Design review of a minibinder against a DUF2017 domain-containing protein

The starting design is a 67-residue helical minibinder that lays its second and third helices against a DUF2017 domain-containing protein from a Planctomycetota bacterium. Every structure and binding outcome described here is computed, not measured.

Target sequence: MEPVQRQDDGSLRVYLPHGEGLVLYTLPQRIEELLSREDFNRRVAERLFPVAYEDAGKEAEYRKLLGDDLRKSKLESLEVFRKTFEDWEILQEGVEVTIPERSVETWLGFLNDTRLYLGVELDITENDWSAGLDPDEEISEELALLHLLTWLQQCVLDALGFIQERYMPEDEETAGDEPGEG

Starting design: SMTLKEKVLDAFEKLAKAVEKSGGKSPRAITTISIIDNAIHDIKKNDVSDKNLEKILKAVIDLVEEL

Modelled complex:
Amino acid sequence: MEPVQRQDDGSLRVYLPHGEGLVLYTLPQRIEELLSREDFNRRVAERLFPVAYEDAGKEAEYRKLLGDDLRKSKLESLEVFRKTFEDWEILQEGVEVTIPERSVETWLGFLNDTRLYLGVELDITENDWSAGLDPDEEISEELALLHLLTWLQQCVLDALGFIQERYMPEDEETAGDEPGEG
Amino acid sequence: SMTLKEKVLDAFEKLAKAVEKSGGKSPRAITTISIIDNAIHDIKKNDVSDKNLEKILKAVIDLVEEL
């Protein structure tokens, strides 16, 4: 059974176990809280856009304008993701979320943004202890979430045909001999 | 006599207890604790619709049963 299935109207149906569905349901408020922190938002912008100016004054002005635009864009994609859970369904074996075709790219963008935010968090934690004195080898919450989002992103891309196995190419149609996808 | 919101919060408390009994140091347990904290915060701070509260309750109850 494929976790993400493309429908005839271009929408994607996403099937998840209950726990993973609840994780994704709660994700927008978690990210919204992170983005409310000016220091965190600034570090995200630094990761995405390297220093542009040698002059400290021009660089500070650039960073302020860039940070505001980034915040607006990221909150918009967050709201698109949150909206897909307005009509989610709880099934016996898990949850079902439907992503309208028009929202698929923004939804993927939100997943990718969230993976970046978790990467920023993990880097901060790693920089605080470089002595390697942690006797516990537990997988962090951030790392576990990174794995979930990476797996989900892969499933979405598979459903869209970006990572496609060639086991049943002719059942659908025959005019698609020139794909522009690599 | 409990409100729907109170039922959902109670279900999350039961989930936390089940996680503690089943081993609170595993990666799944850590993720589940994060789910609990985030969901409680959301429910207390935001106007979560009764429709979504029912869905969350069902999902949490099913998750507790799976543990």
């Amino acid at each position: 059974m494929e976790p993400v299935q493309r429908q005839d109207d271009g929408s994607l149906r996403v099937y998840l176990p209950h726990g993973e569905g609840l994780v994704l349901y709660t994700l927008p408020q978690r990210i919204e809280e992170l983005l409310s922190r000016e220091d965190f938002n600034r570090r995200v912008a630094e990761r995405l856009f390297p220093v542009a100016y040698e002059d400290a004054g021009k660089e500070a002005e650039y960073r302020k304008l860039l940070g505001d635009d980034l915040r607006k864009s990221k909150l918009e994609s967050l709201e698109v993701f949150r909206k897909t859970f307005e009509d989610w369904e709880i099934l016996q074996e898990g949850v079902e979320v439907t992503i309208p075709e028009r929202s698929v790219e923004t939804w993927l963008g939100f997943l990718n943004d969230t993976r970046l935010y978790l990467g920023v968090e993990l880097d901060i934690t790693e920089n605080d202890w470089s002595a390697g004195l942690d006797p516990d080898e537990e997988i962090s919450e951030e790392l576990a979430l990174l794995h979930l989002l990476t797996w989900l992103q892969q499933c979405v891309l598979d459903a869209l045909g970006f990572i496609q196995e060639r086991y049943m190419p002719e059942d659908e149609e025959t005019a698609g001999d020139e794909p522009g996808e690599g | 006599s409990m409100t729907l919101k109170e039922k959902v919060l109670d279900a999350f408390e039961k989930l936390a207890k089940a996680v503690e009994k089943s081993g609170g140091k595993s990666p799944r347990a850590i993720t589940t604790i994060s789910i609990i904290d985030n969901a409680i915060h959301d429910i207390k701070k935001n106007d979560v619709s009764d429709k979504n509260l029912e869905k969350i309750l069902k999902a949490v109850i099913d998750l507790v049963e799976e543990l």

Binder helix 2 crosses the target's helical surface, with I35 against target G19, L22 and V23, while S34 and H41 hydrogen-bond to target E141 and E33, respectively. Helix 3 runs from the target's W88 loop past its strand residue I90 to its H18. Target residues are identified as such throughout, and all others belong to the binder. Each mutant is made from and compared with the baseline, the best design so far.

The first mutant is N38F/L63E/E66R. In the starting design, N38 meets target T26 and Q29, L63 covers target G19, and E66 hydrogen-bonds to target H18. Predicted affinity decreases sharply, and the binder can no longer be placed reliably. Burying a charge against the glycine is a plausible cause, though the mutations are not separated here.

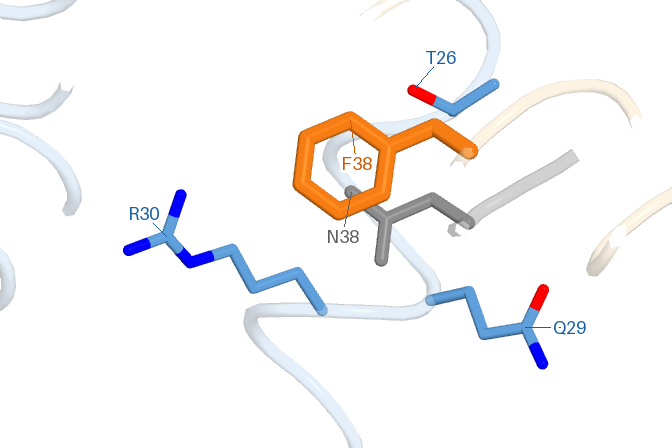
N38F near target T26, Q29 and R30, with the old side chain in gray, the new one in orange and target residues in blue. The close-ups each come from a single predicted structure, whose polar contacts are dashed; the text goes by what most predictions agree on, which may be fewer bonds.

A59Y/L63I changes an alanine nestled against target L22 and I90, along with the leucine over target G19. The predicted loss is large, with no dependable binding mode. Tyrosine probably needs more room than the alanine's site offers.

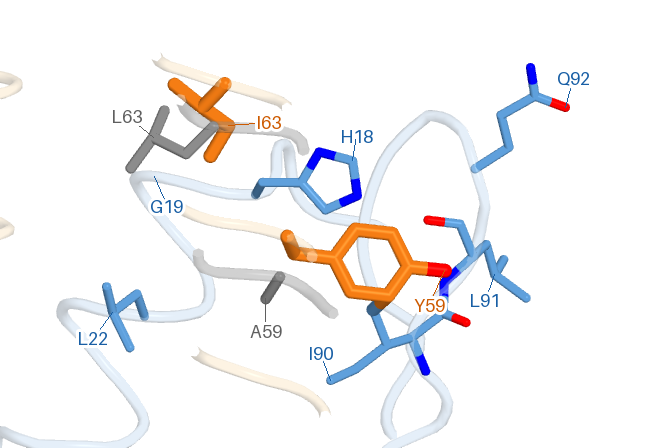
A59Y/L63I beside target G19, L22 and I90.

N38K/I56P replaces the asparagine by target T26 and Q29 and the isoleucine resting on target Y25. Predicted affinity falls steeply, leaving the arrangement uncertain. Proline lacks the backbone NH that a helix needs and likely distorts helix 3.

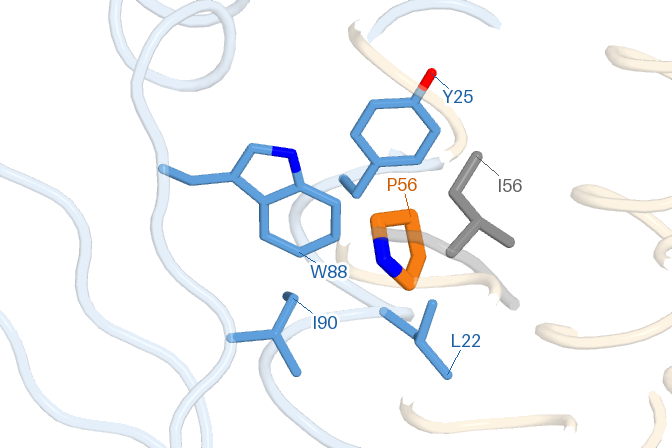
I56P overlaid on the baseline pose, near target L22, Y25 and W88.

In P27K/D42E/D62E, the original proline has no steady partner, D42 touches target Q29, and D62 hydrogen-bonds to target H18. Predicted affinity is essentially unchanged, and the baseline stays. E42 gains a hydrogen bond to target Q29, while E62 touches the histidine without bonding to it. These and other exchanges may simply cancel.

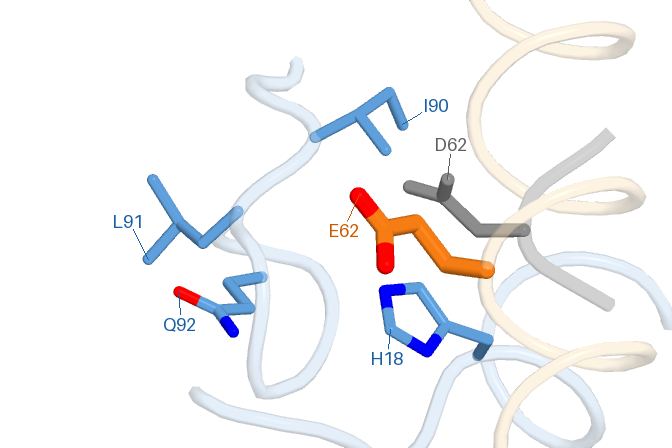
D62E with target H18, I90, L91 and Q92.

K25R/K58D alters lysines that lean on target E138 and I90, respectively. A large predicted loss follows, without a trustworthy pose. Aspartate is short and a poor helix former, so it may serve badly at 58, but K25R could also contribute.

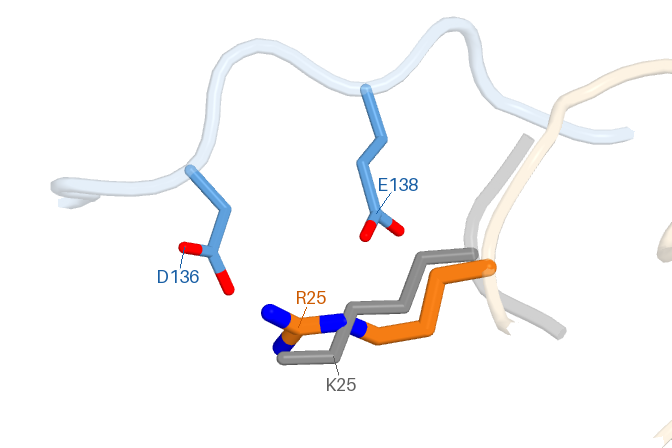
K25R overlaid on the baseline pose, near target D136 and E138.

K55Y/K58I exchanges both lysines lying against target I90, of which K55 also contacts target W88 and hydrogen-bonds to its backbone. Predicted affinity decreases greatly, and the interface is unresolved. Lysine's flexible stem and donor tip may be hard to reproduce with a ring at 55.

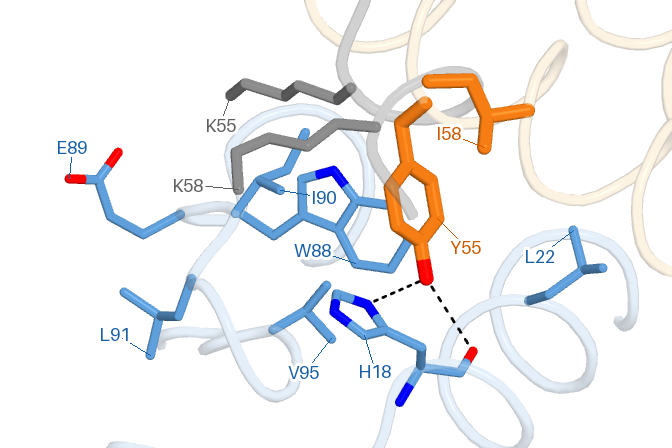
K55Y/K58I alongside target W88, E89 and I90.

K45M/D62F changes a lysine with no steady contact and the aspartate bonded to target H18. Predicted affinity increases, and this mutant becomes the baseline. F62 spreads across target H18, I90, L91 and Q92, and K58 gains a hydrogen bond to the backbone of target I90. The ring's wider coverage is the likelier explanation, since M45 has no steady partner here, but neither mutation is tested alone.

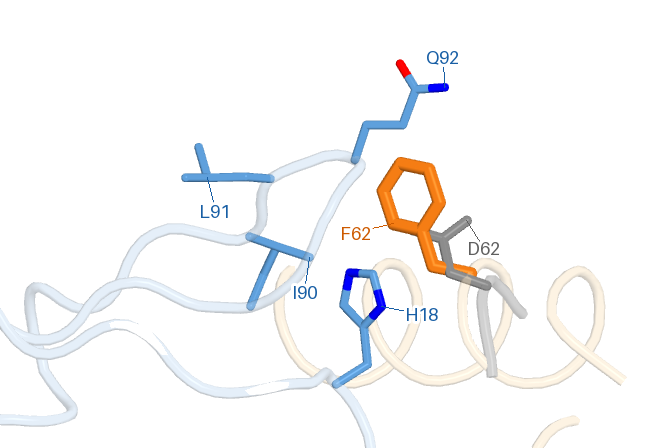
D62F with target H18, I90, L91 and Q92.

Next comes N38Y/N46E/F62Q. In this baseline, N38 and N46 hydrogen-bond to target E141 and Q29, respectively, and F62 spans target H18 and I90 through Q92. Predicted affinity holds about level, so the mutations are not kept. Y38 hydrogen-bonds to target R30 and touches target L145, E46 has no steady partner, and Q62 retains only the histidine. The tyrosine's contacts may offset those given up.

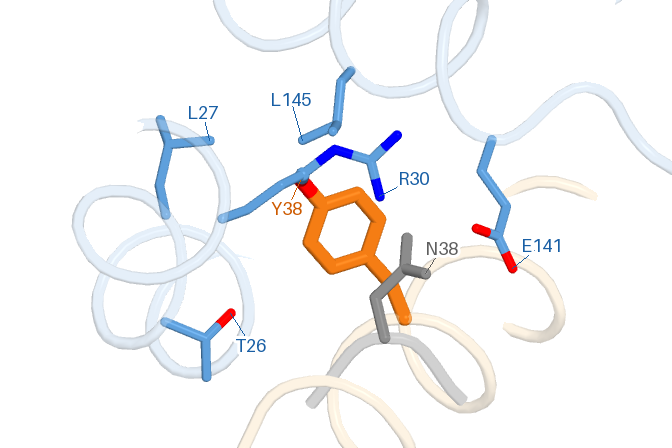
N38Y near target R30, E141 and L145, with the old binder overlaid on the new pose.

S34A/I56E/V60I affects the serine bonded to target E141, the isoleucine against target Y25 and W88, and a valine grazing target L22. The result is a large predicted loss with no convincing complex. Glutamate probably suits that aromatic surface poorly, and alanine cannot make the serine's hydrogen bond.

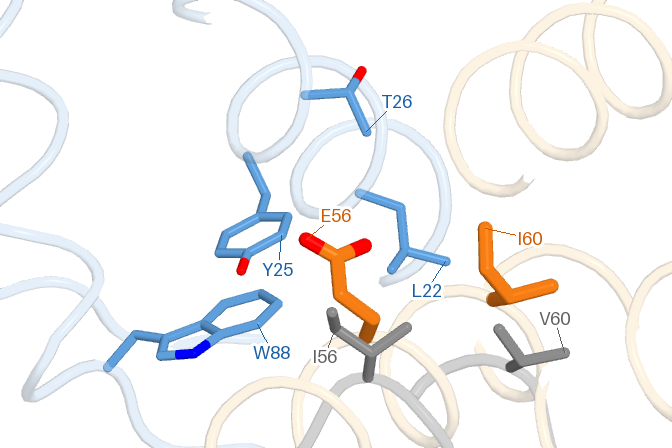
I56E/V60I overlaid on the baseline pose, near target L22, Y25 and W88.

N38D/N52L/E66D replaces the hydrogen-bond partners of target E141, W88 and H18, in that order. Predicted affinity decreases. D38 forms a salt bridge with target R30, L52 lies against target Y25 and W88 without the hydrogen bond, and the shorter D66 scarcely reaches the histidine. The new contacts apparently do not repay the lost bonds.

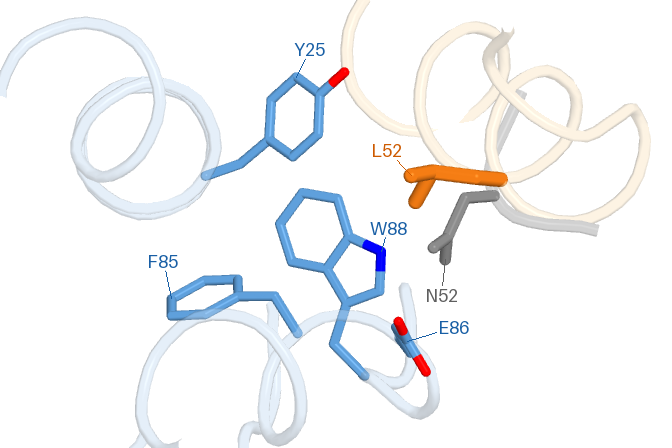
N52L among target Y25, F85, E86 and W88.

K55I alone changes the lysine that lies along target W88 and I90 and bonds to the tryptophan's backbone. Predicted affinity drops sharply, and no reliable pose remains. This loss belongs to position 55. Isoleucine is hydrophobic like the lysine stem, which suggests that reach and a hydrogen-bond donor are what is missing.

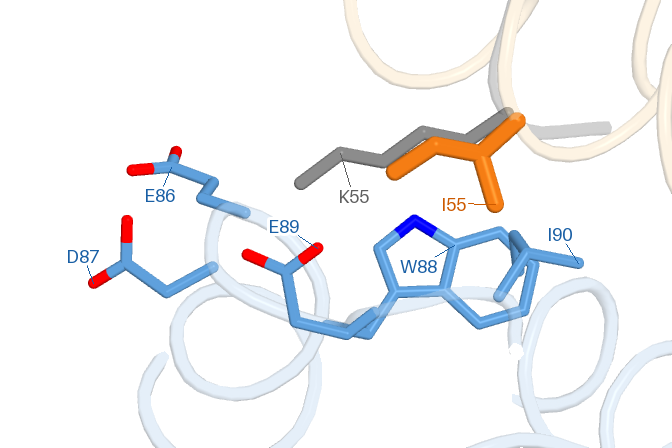
K55I overlaid on the baseline pose, near target D87, W88 and I90.

L63E, also alone, replaces the leucine covering target G19. The predicted loss is large, and the binder's placement becomes uncertain. Glycine offers no side chain to pair with a carboxylate, so the charge probably sheds water without compensation. This mutation could by itself account for the first mutant's result.

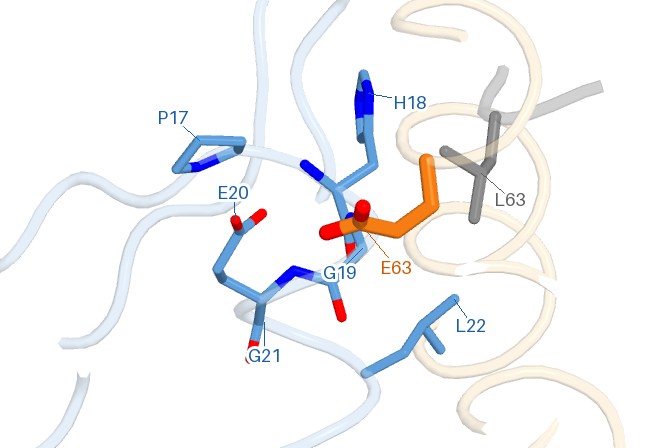
L63E overlaid on the baseline pose, near target H18, G19 and E20.

N52E/A59Y/V60F changes the asparagine bonded to target W88, the alanine against target L22 and I90, and the valine at the edge of that leucine. Predicted affinity decreases steeply, with no credible docking. Adjacent aromatic rings would likely crowd this close approach.

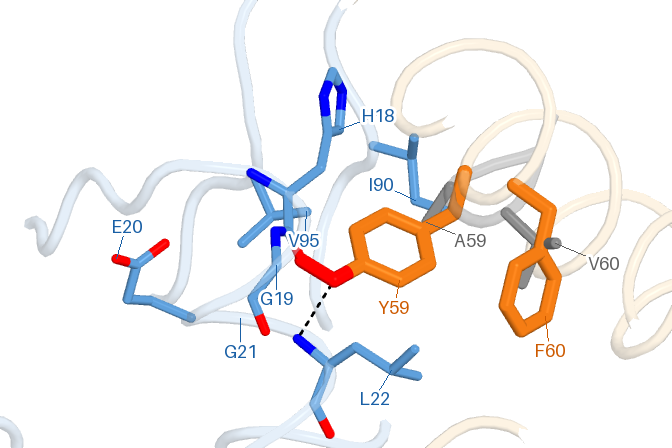
A59Y/V60F facing target G19, L22 and I90.

In N38M/N52Q/K58E, the outgoing residues hydrogen-bond to target E141, W88 and the I90 backbone, respectively. There is a predicted gain, and all three mutations enter the baseline. M38 rests on target T26 and R30, Q52 keeps the bond to target W88 and adds one to the target F85 backbone, and E58 still touches target I90 without its hydrogen bond. Glutamine's reach and methionine's packing may both help, in unknown shares.

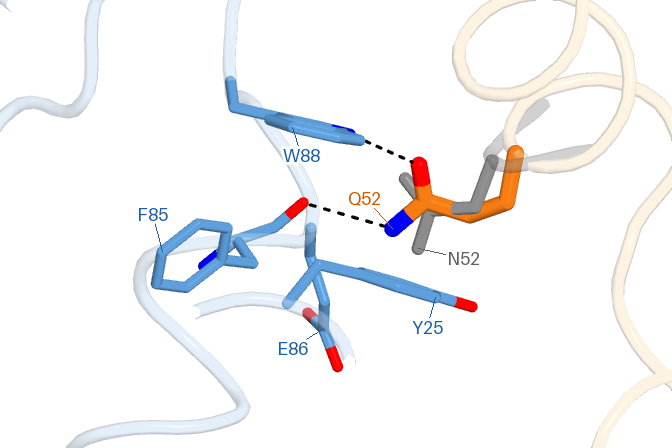
N52Q among target Y25, F85, E86 and W88.

I30H/A59Y replaces the isoleucine touching target S140 and E141 and the alanine facing target L22 and I90. A large predicted loss leaves the complex ill defined. Every mutant containing A59Y has fared this way, which points to crowding, although that mutation never appears alone.

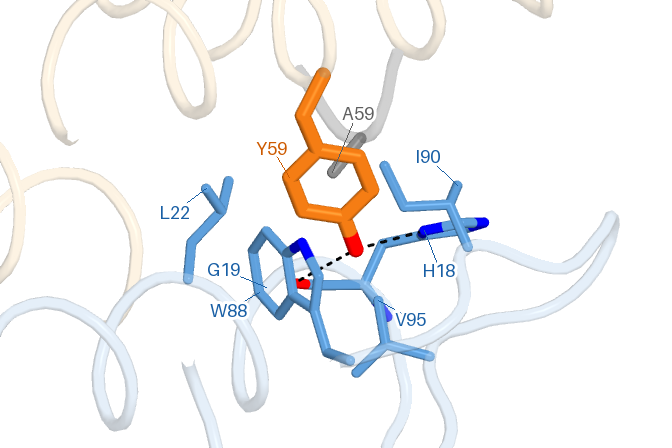
A59Y near target L22, W88 and I90.

K55F/E66N alters the residues bonded to the target's W88 backbone and H18. Predicted affinity falls far below the baseline, with no settled pose. Like isoleucine, phenylalanine has no donor to offer the backbone, though E66N may add to the cost.

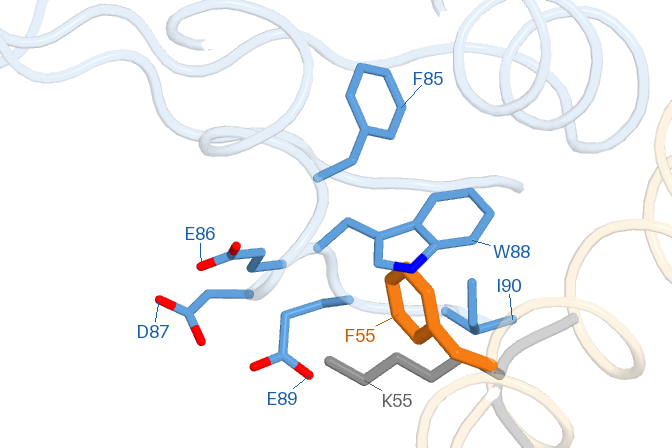
K55F overlaid on the baseline pose, near target D87, W88 and I90.

K7Q changes a lysine on helix 1 that makes no steady contact with the target. Predicted affinity increases greatly, making this the baseline. Q7 has no steady contact either. Elsewhere, H41 gains a hydrogen bond to target E33 and I35 reaches target G19, while some packing against target E141 and R30 disappears. Helix 2 may settle differently, but the contacts do not explain so large a gain.

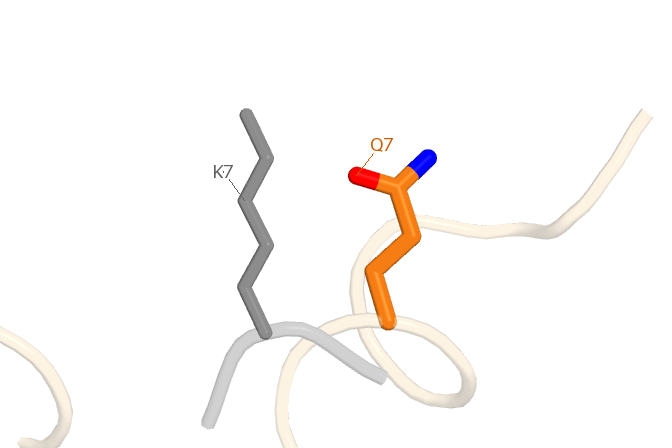
K7Q, with no target residue close enough to be drawn.

M38L/D42N/Q52F changes the methionine on target T26, the aspartate bonded to target Y25, and the glutamine bonded to target F85 and W88. The predicted loss is large. L38 only brushes target V23 and T26, and N42 stays in contact but loses its hydrogen bond. F52 lies against target Y25, F85, E86 and W88 without the glutamine's bonds. As with N52L, nonpolar contact seems a poor substitute at 52, though all three mutations may matter.

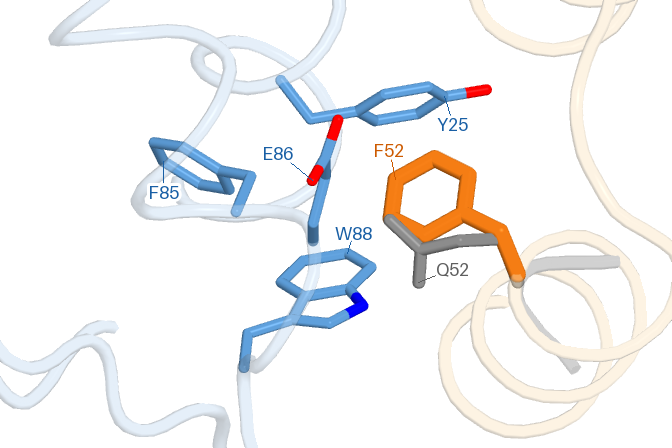
Q52F among target Y25, F85, E86 and W88.

The best design overall is K7Q/N38M/K45M/N52Q/K58E/D62F, which shows a large predicted gain over the start and a confidently modelled interface.

Final design: SMTLKEQVLDAFEKLAKAVEKSGGKSPRAITTISIIDMAIHDIKMNDVSDKQLEKILEAVIFLVEEL

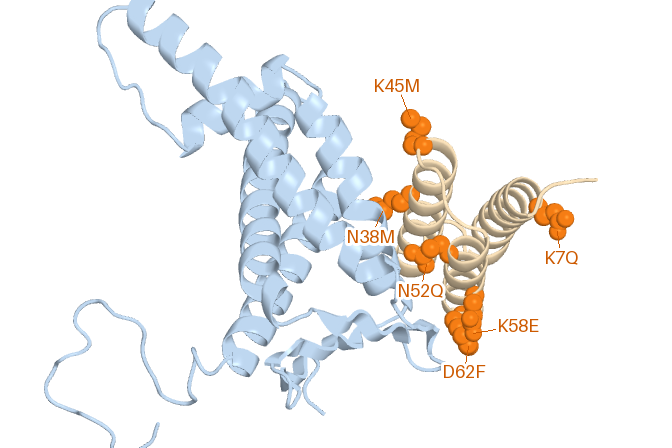
The whole final complex, with the target in pale blue, the binder in pale orange and side chains that differ from the start as orange spheres.

On helix 3, the predictions favor a close-fitting nonpolar center flanked by hydrogen bonds. The center is I56 on target Y25, a small A59 against target L22 and I90, V60 beside that same leucine, and L63 over target G19. At one end, the target's F85 and W88 appear to want long polar side chains, as Q52 and K55 provide. At the other, the favored arrangement has an aromatic ring at 62 across target H18 and I90 through Q92, and a glutamate at 66 long enough to bond to the histidine. Position 58 can carry either charge, as lysine or glutamate.

Along helix 2 and the following loop, the predictions favor nonpolar I35, M38 and M45 against the target helix from G19 to Q29. Polar S34, H41 and D42 bond to target E141, E33 and Y25, respectively, and N46 bonds to target Q29 and R82. Away from the interface, glutamine is preferred to lysine at 7, for unclear reasons.

The clearest things to avoid, each a large predicted loss on its own, are glutamate at 63 and isoleucine in place of K55. The combined mutants also argue, less directly, against aromatic rings at 55, 59 or 60, proline or an acid at 56, and nonpolar side chains at 52.